Substitutions in a helical minibinder against a Neptuniibacter LprI-domain protein

The binder covered a mostly helical surface of a lysozyme inhibitor LprI N-terminal domain-containing protein from Neptuniibacter, where leucine, methionine and isoleucine side chains lay among polar and charged ones. None of the designs was made or assayed, so all structures and effects on binding are computed predictions.

The target sequence, possibly one domain of the protein, was: MRSAILTAALLLSTHANADKWDFMVCDAFTDSAEKRQCISKAKAKIHKERTQAELLKKSEERLAAEKQRHKSSTSSSVVYSKKCKDNFTCWVNEKSNMLEDMDAKIACSKAIQMHAKYQHKWSGMKYPRFYRPTSGMHPLTVGYGGDNIMFQNGFGVWQPHSYLCWYDYLQNSIISVSVIPGKGRH

The 63-residue starting binder was: MLTLEELEEIKVLLKKAHRKAFEIKESDGEKAEQAERIMKHLIFIYLAVHAEIDEVEAALAAQ

Folding the sequences together gives this model.
């Protein structure tokens, strides 16, 4: 309880201070075109940081809501669709033919890429693996995973990362995103 | 510039059209190839709408 509150307050304080410094640096430019470019870059950086914070906050809120629904329901049977009935793999393959699957993968890709401090690049087929929901998740959830993204560090070195994006098809939103350095970590 | 609300509405309509074409593809083998071609076109338009959303969001962030 106390550590969670302190963590949230520290993150908010640090973010506000960083925003102030990002804009104040632009006052060093006397040329108006250079100053406008500096301000534009600062705004883009702040937007990216706020988007990442927003995604994290939303994923935490959705995870908490999912746990509460699970606590009130011990449902034992799942019907995914008329064709697939209780077959998860059939249902995921069905989704791969739908724009809802594209929505999920676009949202997941944006959230995964936002973990990069610098550049990122994808290699090969995105989301080569999918995972069944764990206990505490709604059954209409899919985990989209892989290890075919590279993040550039502050020295320009490309480092592979493993990712896992939990998507809830009932709410059409991301539950959580995990990005860990290294291949094969999920 | 289109609003995010307008673009999201267009996405909803595209999903309905794509689902309809998919249902035809699965239920009528004679029409399946034509329905699949329509689905592929709808996918390109859908991706274009996502690109427009990205541009609108970028413009709002630059303000």
């Amino acid at each position: 309880m106390r550590s969670a509150i302190l963590t949230a307050a520290l993150l908010l304080s640090t973010h506000a201070n960083a925003d102030k410094w990002d804009f104040m640096v632009c006052d060093a430019f006397t040329d108006s075109a250079e100053k406008r470019q500096c301000i534009s870059k600062a705004k883009a950086k702040i937007h990216k940081e706020r988007t990442q914070a927003e995604l994290l906050k939303k994923s935490e809120e959705r995870l908490a809501a999912e746990k509460q629904r699970h606590k009130s329901s011990t449902s034992s049977s799942v019907v995914y669709s008329k064709k697939c009935k209780d077959n998860f793999t059939c249902w995921v393959n069905e989704k791969s033919n739908m724009l809802e699957d594209m929505d999920a993968k676009i949202a997941c890709s944006k959230a995964i890429q936002m973990h990069a401090k610098y550049q990122h690049k994808w290699s090969g087929m995105k989301y080569p693996r999918f995972y069944r929901p764990t206990s505490g998740m709604h059954p209409l959830t899919v985990g989209y995973g892989g290890d075919n993204i590279m993040f550039q560090n502050g020295f320009g070195v490309w480092q592979p990362h493993s990712y896992l994006c939990w998507y809830d098809y009932l709410q059409n939103s991301i539950i959580s995103v995990s990005v860990i350095p290294g291949k094969g970590r999920h | 510039m289109l609003t995010l609300e307008e673009l999201e509405e267009i996405k909803v309509l595209l999903k309905k059209a794509h689902r309809k074409a998919f249902e035809i593809k699965e239920s009528d083998g004679e029409k399946a190839e034509q329905a699949e071609r329509i689905m592929k076109h709808l996918i390109f338009i859908y991706l274009a709408v996502h690109a427009e959303i990205d541009e609108v969001e970028a413009a709002l962030a630059a303000q």

From the binder's first helix, Lys11 and Lys15 formed salt bridges with target Asp103, and Arg19 with Glu100. Lys15, His18 and Phe22 lay along the target's Asn97, Met98 and Leu99. From the second helix, Tyr46 and His50 hydrogen-bonded to Asp103, Leu47 rested on Met102, and Asp54 paired with Lys110. Each variant was built on and compared with the best design so far, called the template.

The first variant, D54S, was about as likely to bind as the starting design, by the model. Serine only grazed target Lys110, with which the aspartate had formed a salt bridge. That charge pair, at one end of the site, appeared dispensable here, but the substitution gained nothing and was not kept.

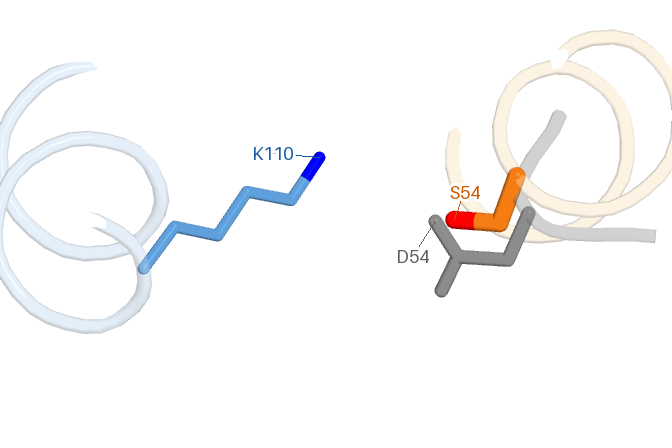
D54S beside target Lys110, with the old side chain in gray, the new one in orange and the target in blue. The close-ups each come from a single predicted structure, whose polar contacts are dashed; the discussion ignores those that don't recur across predictions.

Q63L left the predicted likelihood of binding essentially unchanged. The binder's terminal glutamine had no lasting contact with the target, and leucine merely brushed target Lys43, probably burying too little surface to matter. The template stayed the same.

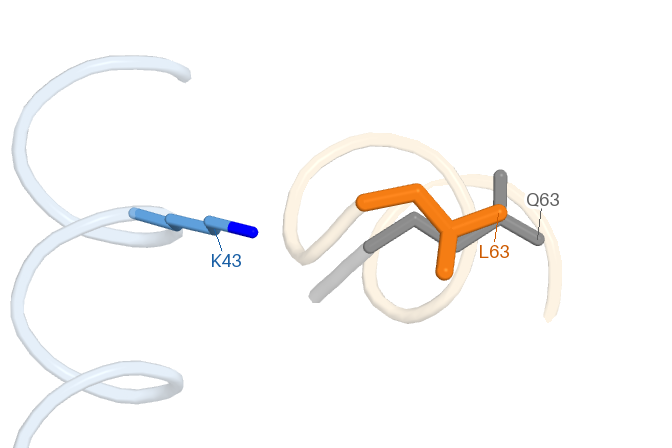
Q63L with target Lys43.

With Y46V, the binder became less likely to bind in the model. Tyr46, on the second helix, had lain against target Leu99 and Asp103 and hydrogen-bonded to the latter. The variant could not be placed reliably on the target. Valine is short and has no polar group, so it presumably could not replace that bond, and tyrosine was retained.

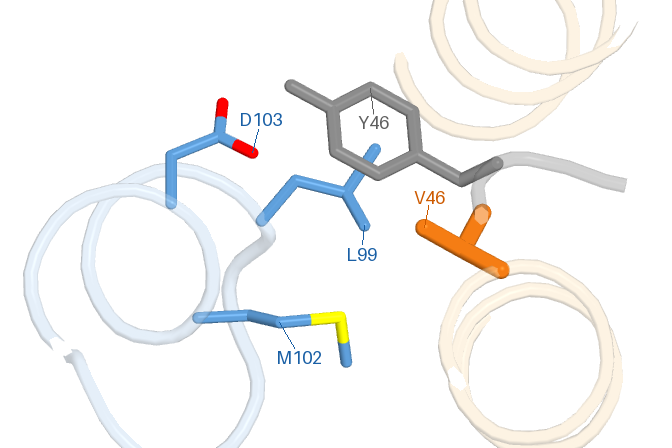
Y46V with target Leu99, Met102 and Asp103.

The model rated A62S about level with the template. Neither alanine nor serine, near the end of the second helix, made a persistent contact with the target, so the added hydroxyl had no evident partner there. It was not adopted.

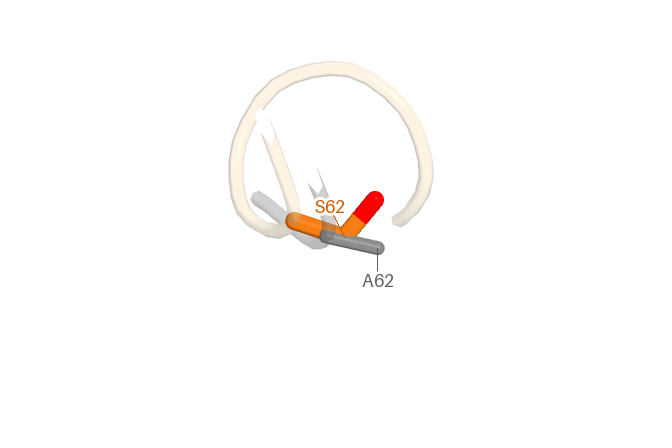
A62S, with the old binder overlaid on the new pose and no target residue near enough to draw.

K15R+F22Y+I43L+Y46H was more likely to bind, according to the model. Arg15 preserved the lysine's salt bridge to target Asp103 and its contact with Leu99, and also lay against Glu100. Tyr22 rested on Glu94 and Met98, where phenylalanine had rested on Asn97 and Met98. Leu43 settled onto Leu99, whereas isoleucine had only skimmed Leu99 and Met102. His46 kept the hydrogen bond to Asp103 and the contact with Leu99, but lost the tyrosine's packing against Asp103. Closer nonpolar contact around Leu99 may have helped, although this comparison could credit no single substitution. All four passed into the new template.

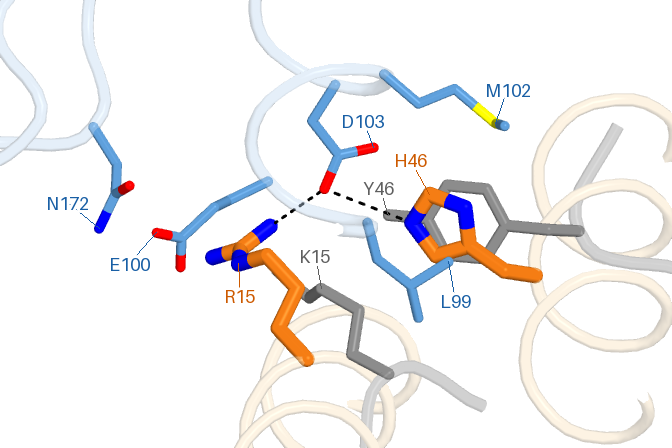
Y46H and K15R with target Leu99, Glu100, Met102, Asp103 and Asn172.

H18N raised the modelled likelihood of binding. On the first helix, histidine had lain against target Met98 and Leu99. Asparagine stayed against Leu99 and made a hydrogen bond to the backbone of Asn97. Its small amide seemed to suit this position because it could satisfy a main-chain polar group right beside a nonpolar side chain. This variant became the template.

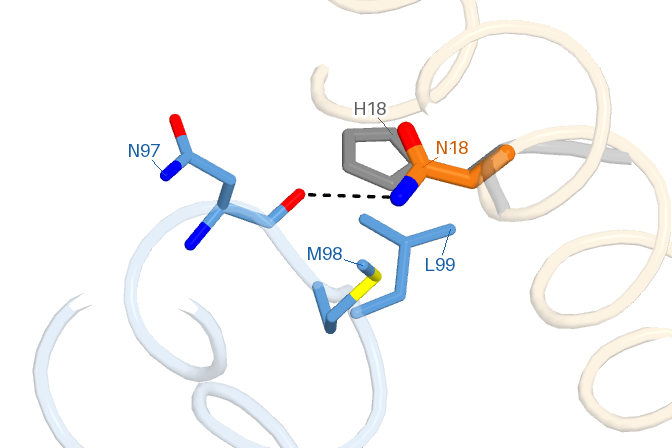
H18N with target Asn97, Met98 and Leu99, the old binder overlaid on the new pose.

For K11N+R19M+E26Y+M39N, the model judged binding far less likely. In the template, binder Lys11, Arg19 and Glu26 had formed salt bridges with target Asp103, Glu100 and Lys83, respectively. Arg19 had also rested on Met98, though close to the like charge of Lys95, and Met39 had lightly touched Asn97. No dependable binding arrangement emerged for the variant. Neutralizing these charged side chains together was a plausible cause, but their separate effects were unknown. The set was discarded.

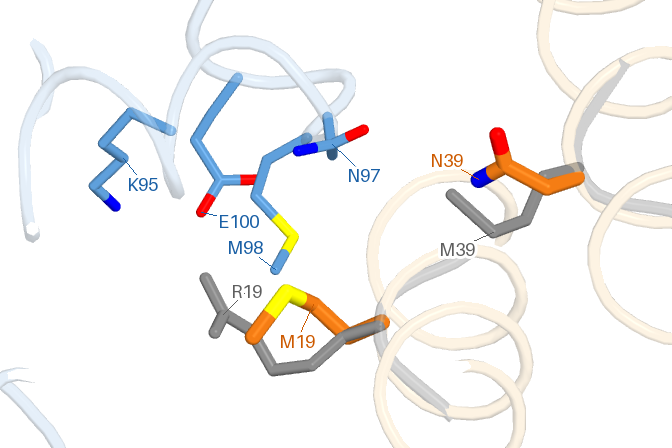
R19M and M39N with target Lys95, Asn97, Met98 and Glu100, the variant overlaid on the template's pose.

R19Q+L43I+D54M+E57D was much less likely to bind than the template, by the model. Gln19 kept the contact with target Met98 and removed the charge near Lys95, but gave up the salt bridge to Glu100. Ile43 touched Met102 alone, where leucine had covered Leu99 as well. Met54 and the shorter Asp57 both lost the salt bridges their predecessors had made with Lys110. Elsewhere, binder Arg15 left Glu100 and His50 lost its hydrogen bond to Asp103. With losses so widespread, none could be singled out, and the template stood.

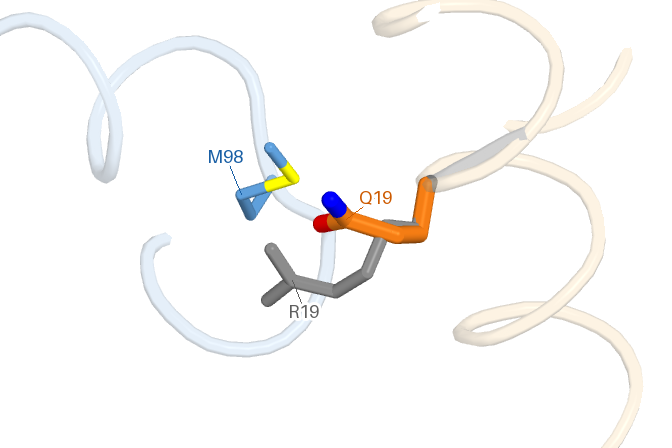
R19Q with target Met98, the old binder overlaid on the new pose.

D54V lowered the predicted likelihood of binding. Valine made no sustained contact with the target, so the salt bridge to Lys110 disappeared. Binder Glu57 also lost its bridge to Lys110 and His50 its hydrogen bond to Asp103, while His46 gained packing against Asp103. Since serine had been tolerated here in the starting design, the missing charge alone was an incomplete explanation. Valine's branched side chain is poorly suited to helices and may have disturbed its neighbours. Asp54 was kept.

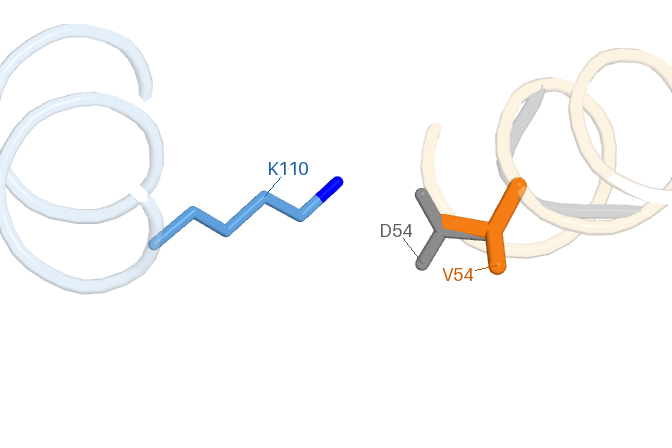
D54V with target Lys110, the old binder overlaid on the new pose.

R15N came out about as likely to bind as the template in the model. Arginine had lain across target Leu99 and Glu100 and paired with Asp103, whereas asparagine only just reached them. Binder His46 gained contact with Met102, and Glu57 lost its bridge to Lys110. Other binder residues around Asp103 may have made the arginine's salt bridge redundant. With no gain, Arg15 remained.

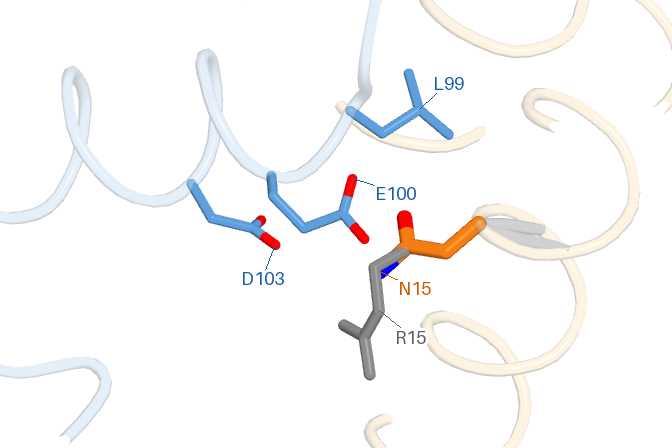
R15N with target Leu99, Glu100 and Asp103, the old binder overlaid on the new pose.

Y22I made binding far less likely, by the model. In this template, Tyr22 had spread over target Glu94, Asn97 and Met98. Isoleucine kept the latter two but did not reach Glu94, and binder His46 gained contact with Met102. The shift in contacts was small for so large a drop, and the starting phenylalanine had not reached Glu94 either. A broad, flat ring may simply have fitted this surface better than a branched chain. Tyrosine stayed.

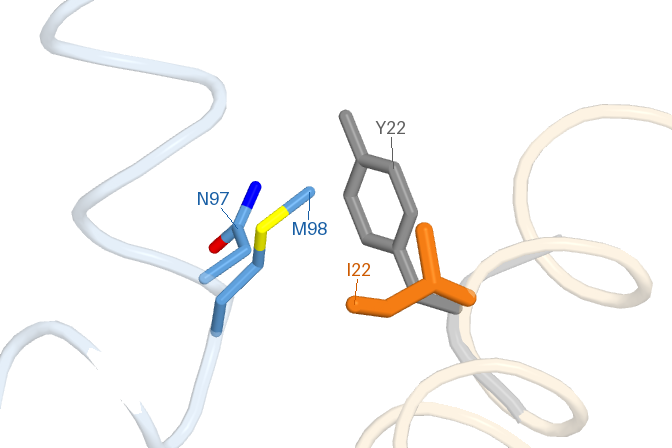
Y22I with target Asn97 and Met98, the old binder overlaid on the new pose.

The model found R15M less likely to bind. Methionine preserved the arginine's packing on target Leu99 and Glu100 but could not form its salt bridge to Asp103. Asparagine had lost that bridge without penalty, so the contacts did not fully explain the result. Possibly a long nonpolar chain was less welcome between the target's acidic groups than a polar one. The substitution was dropped.

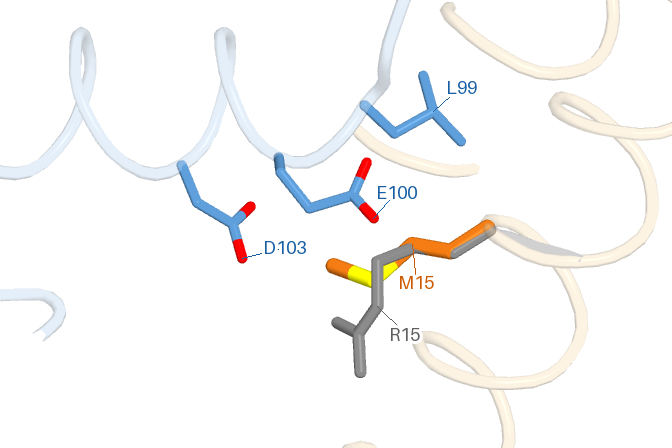
R15M with target Leu99, Glu100 and Asp103, the old binder overlaid on the new pose.

With N18V, the predicted likelihood of binding fell sharply. Asn18 had hydrogen-bonded to the backbone of target Asn97 while touching Leu99, and the valine variant found no convincing position on the target. Valine is similar in size but cannot hydrogen-bond through its side chain. Together with the earlier gain over histidine, this suggested that the position favored a compact polar group, and asparagine was retained.

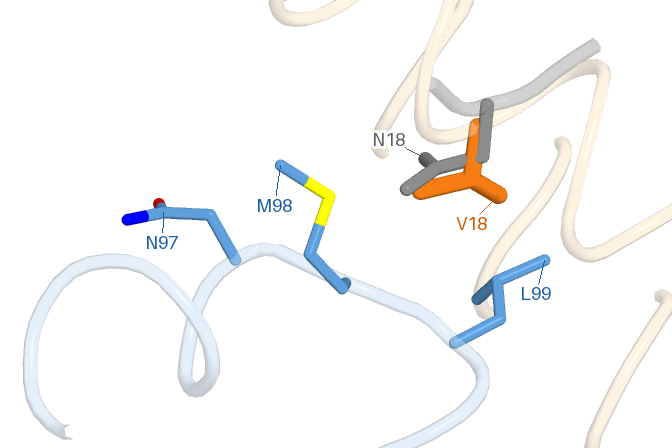
N18V with target Asn97, Met98 and Leu99, the variant overlaid on the template's pose.

L14Y+Y22Q+L43I+E57Q was far less likely to bind by the model's estimate. In the template, binder Leu14 had grazed target Leu99, Tyr22 had covered Glu94, Asn97 and Met98, Leu43 had rested on Leu99 and Met102, and Glu57 had paired with Lys110. The variant's placement was too uncertain to assign new contacts. Removal of the ring at position 22 echoed Y22I, but any of the other substitutions could have contributed. None was carried forward.

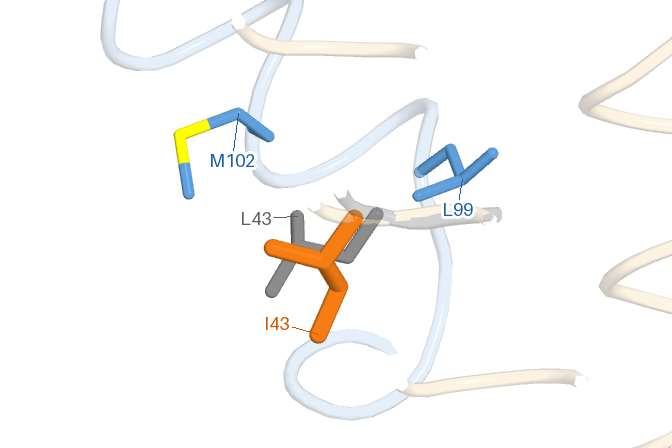
L43I with target Leu99 and Met102, the variant overlaid on the template's pose.

Binding was also much less likely, in the model, for K11G+N18L+L42R+L43Y, which yielded no trustworthy complex. It removed the side chains behind Lys11's salt bridge to target Asp103 and Asn18's bond to the Asn97 backbone. It also put a charge where binder Leu42 had brushed Leu99, and a bulky ring where Leu43 had fitted against Leu99 and Met102. Glycine tends to loosen helices as well. Each was a possible cause, and the template was unchanged.

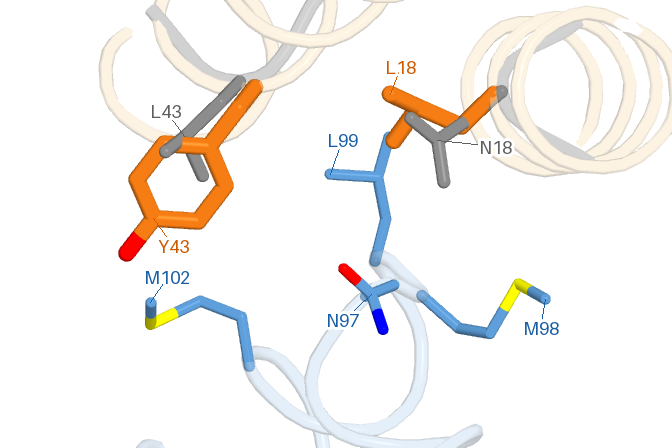
L43Y and N18L with target Asn97, Met98, Leu99 and Met102, the variant overlaid on the template's pose.

H46Y, which restored the starting residue, was more likely to bind according to the model. Both side chains touched target Leu99 and hydrogen-bonded to Asp103, but tyrosine also packed against Asp103. Elsewhere, binder Lys25 gained a hydrogen bond to Asn97, and Glu57 lost its bridge to Lys110. The larger ring probably filled the space better while still offering a hydrogen-bond donor, which implied that the earlier four-substitution gain had come despite Y46H. This variant became the template.

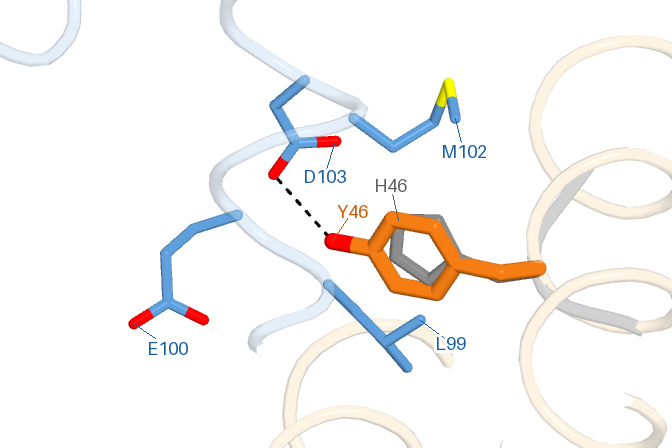
H46Y with target Leu99, Glu100, Met102 and Asp103, the old binder overlaid on the new pose.

L14K+L43W+L47A+D54N was far less likely to bind, by the model. Binder Leu14 had lightly touched target Leu99, Leu43 had rested on Leu99 and Met102, Leu47 on Met102, and Asp54 had paired with Lys110. No reliable arrangement was found for the variant. Enlarging one leucine, truncating another and placing a charge at a third may have spoiled the nonpolar fit, but the effects could not be separated. The set was not kept.

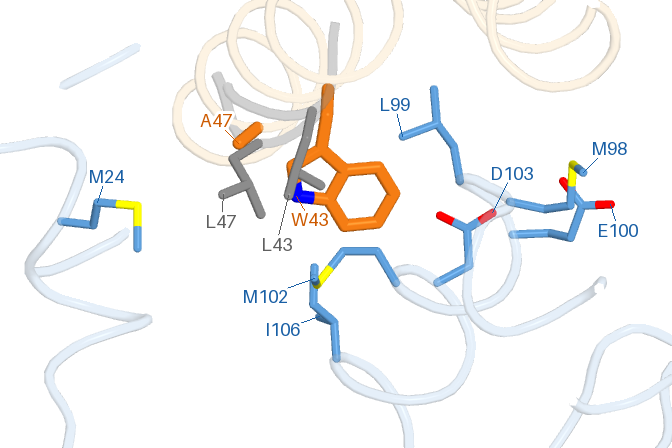
L43W and L47A with target Met24, Met98, Leu99, Glu100, Met102, Asp103 and Ile106, the variant overlaid on the template's pose.

The best design overall was therefore the H46Y variant, which differed from the start by K15R+H18N+F22Y+I43L. By the model it was far more likely to bind than the starting design, and its interface was predicted with confidence.

Its sequence was: MLTLEELEEIKVLLRKANRKAYEIKESDGEKAEQAERIMKHLLFIYLAVHAEIDEVEAALAAQ

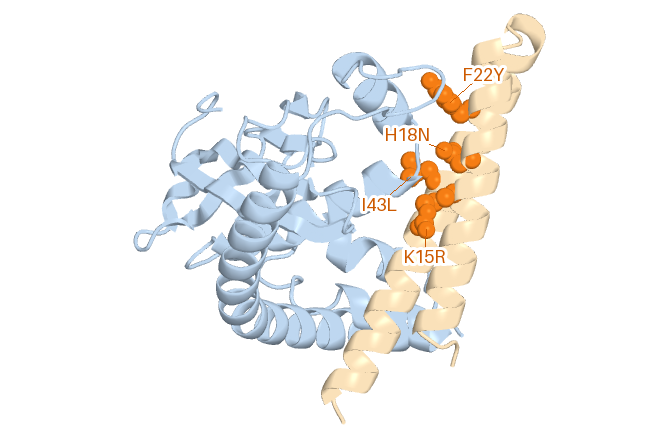
The final complex, with the target in pale blue, the binder in pale orange and the side chains that differ from the start as orange spheres.

Overall, the predictions favored a binder that covered the target's Met98, Leu99 and Met102 while satisfying the polar groups around them. Single substitutions supported three binder positions most clearly: asparagine at 18 to bond with the Asn97 backbone, an aromatic ring at 22 over Asn97 and Met98, and tyrosine at 46 to cover Leu99 and bond with Asp103. Leucines at 43 and 47 supplied nonpolar packing, and Lys11, Arg19, Glu26 and His50 met target Asp103, Glu100, Lys83 and Asp103, respectively, although none of these was tested alone. Position 15 accepted arginine or asparagine, position 54 tolerated serine in the starting design, and substitutions at 62 and 63 made little difference. The predictions argued against valine at 18, 46 or 54, isoleucine at 22 and methionine at 15, and against removing several salt bridges or reshaping the leucine patch all at once.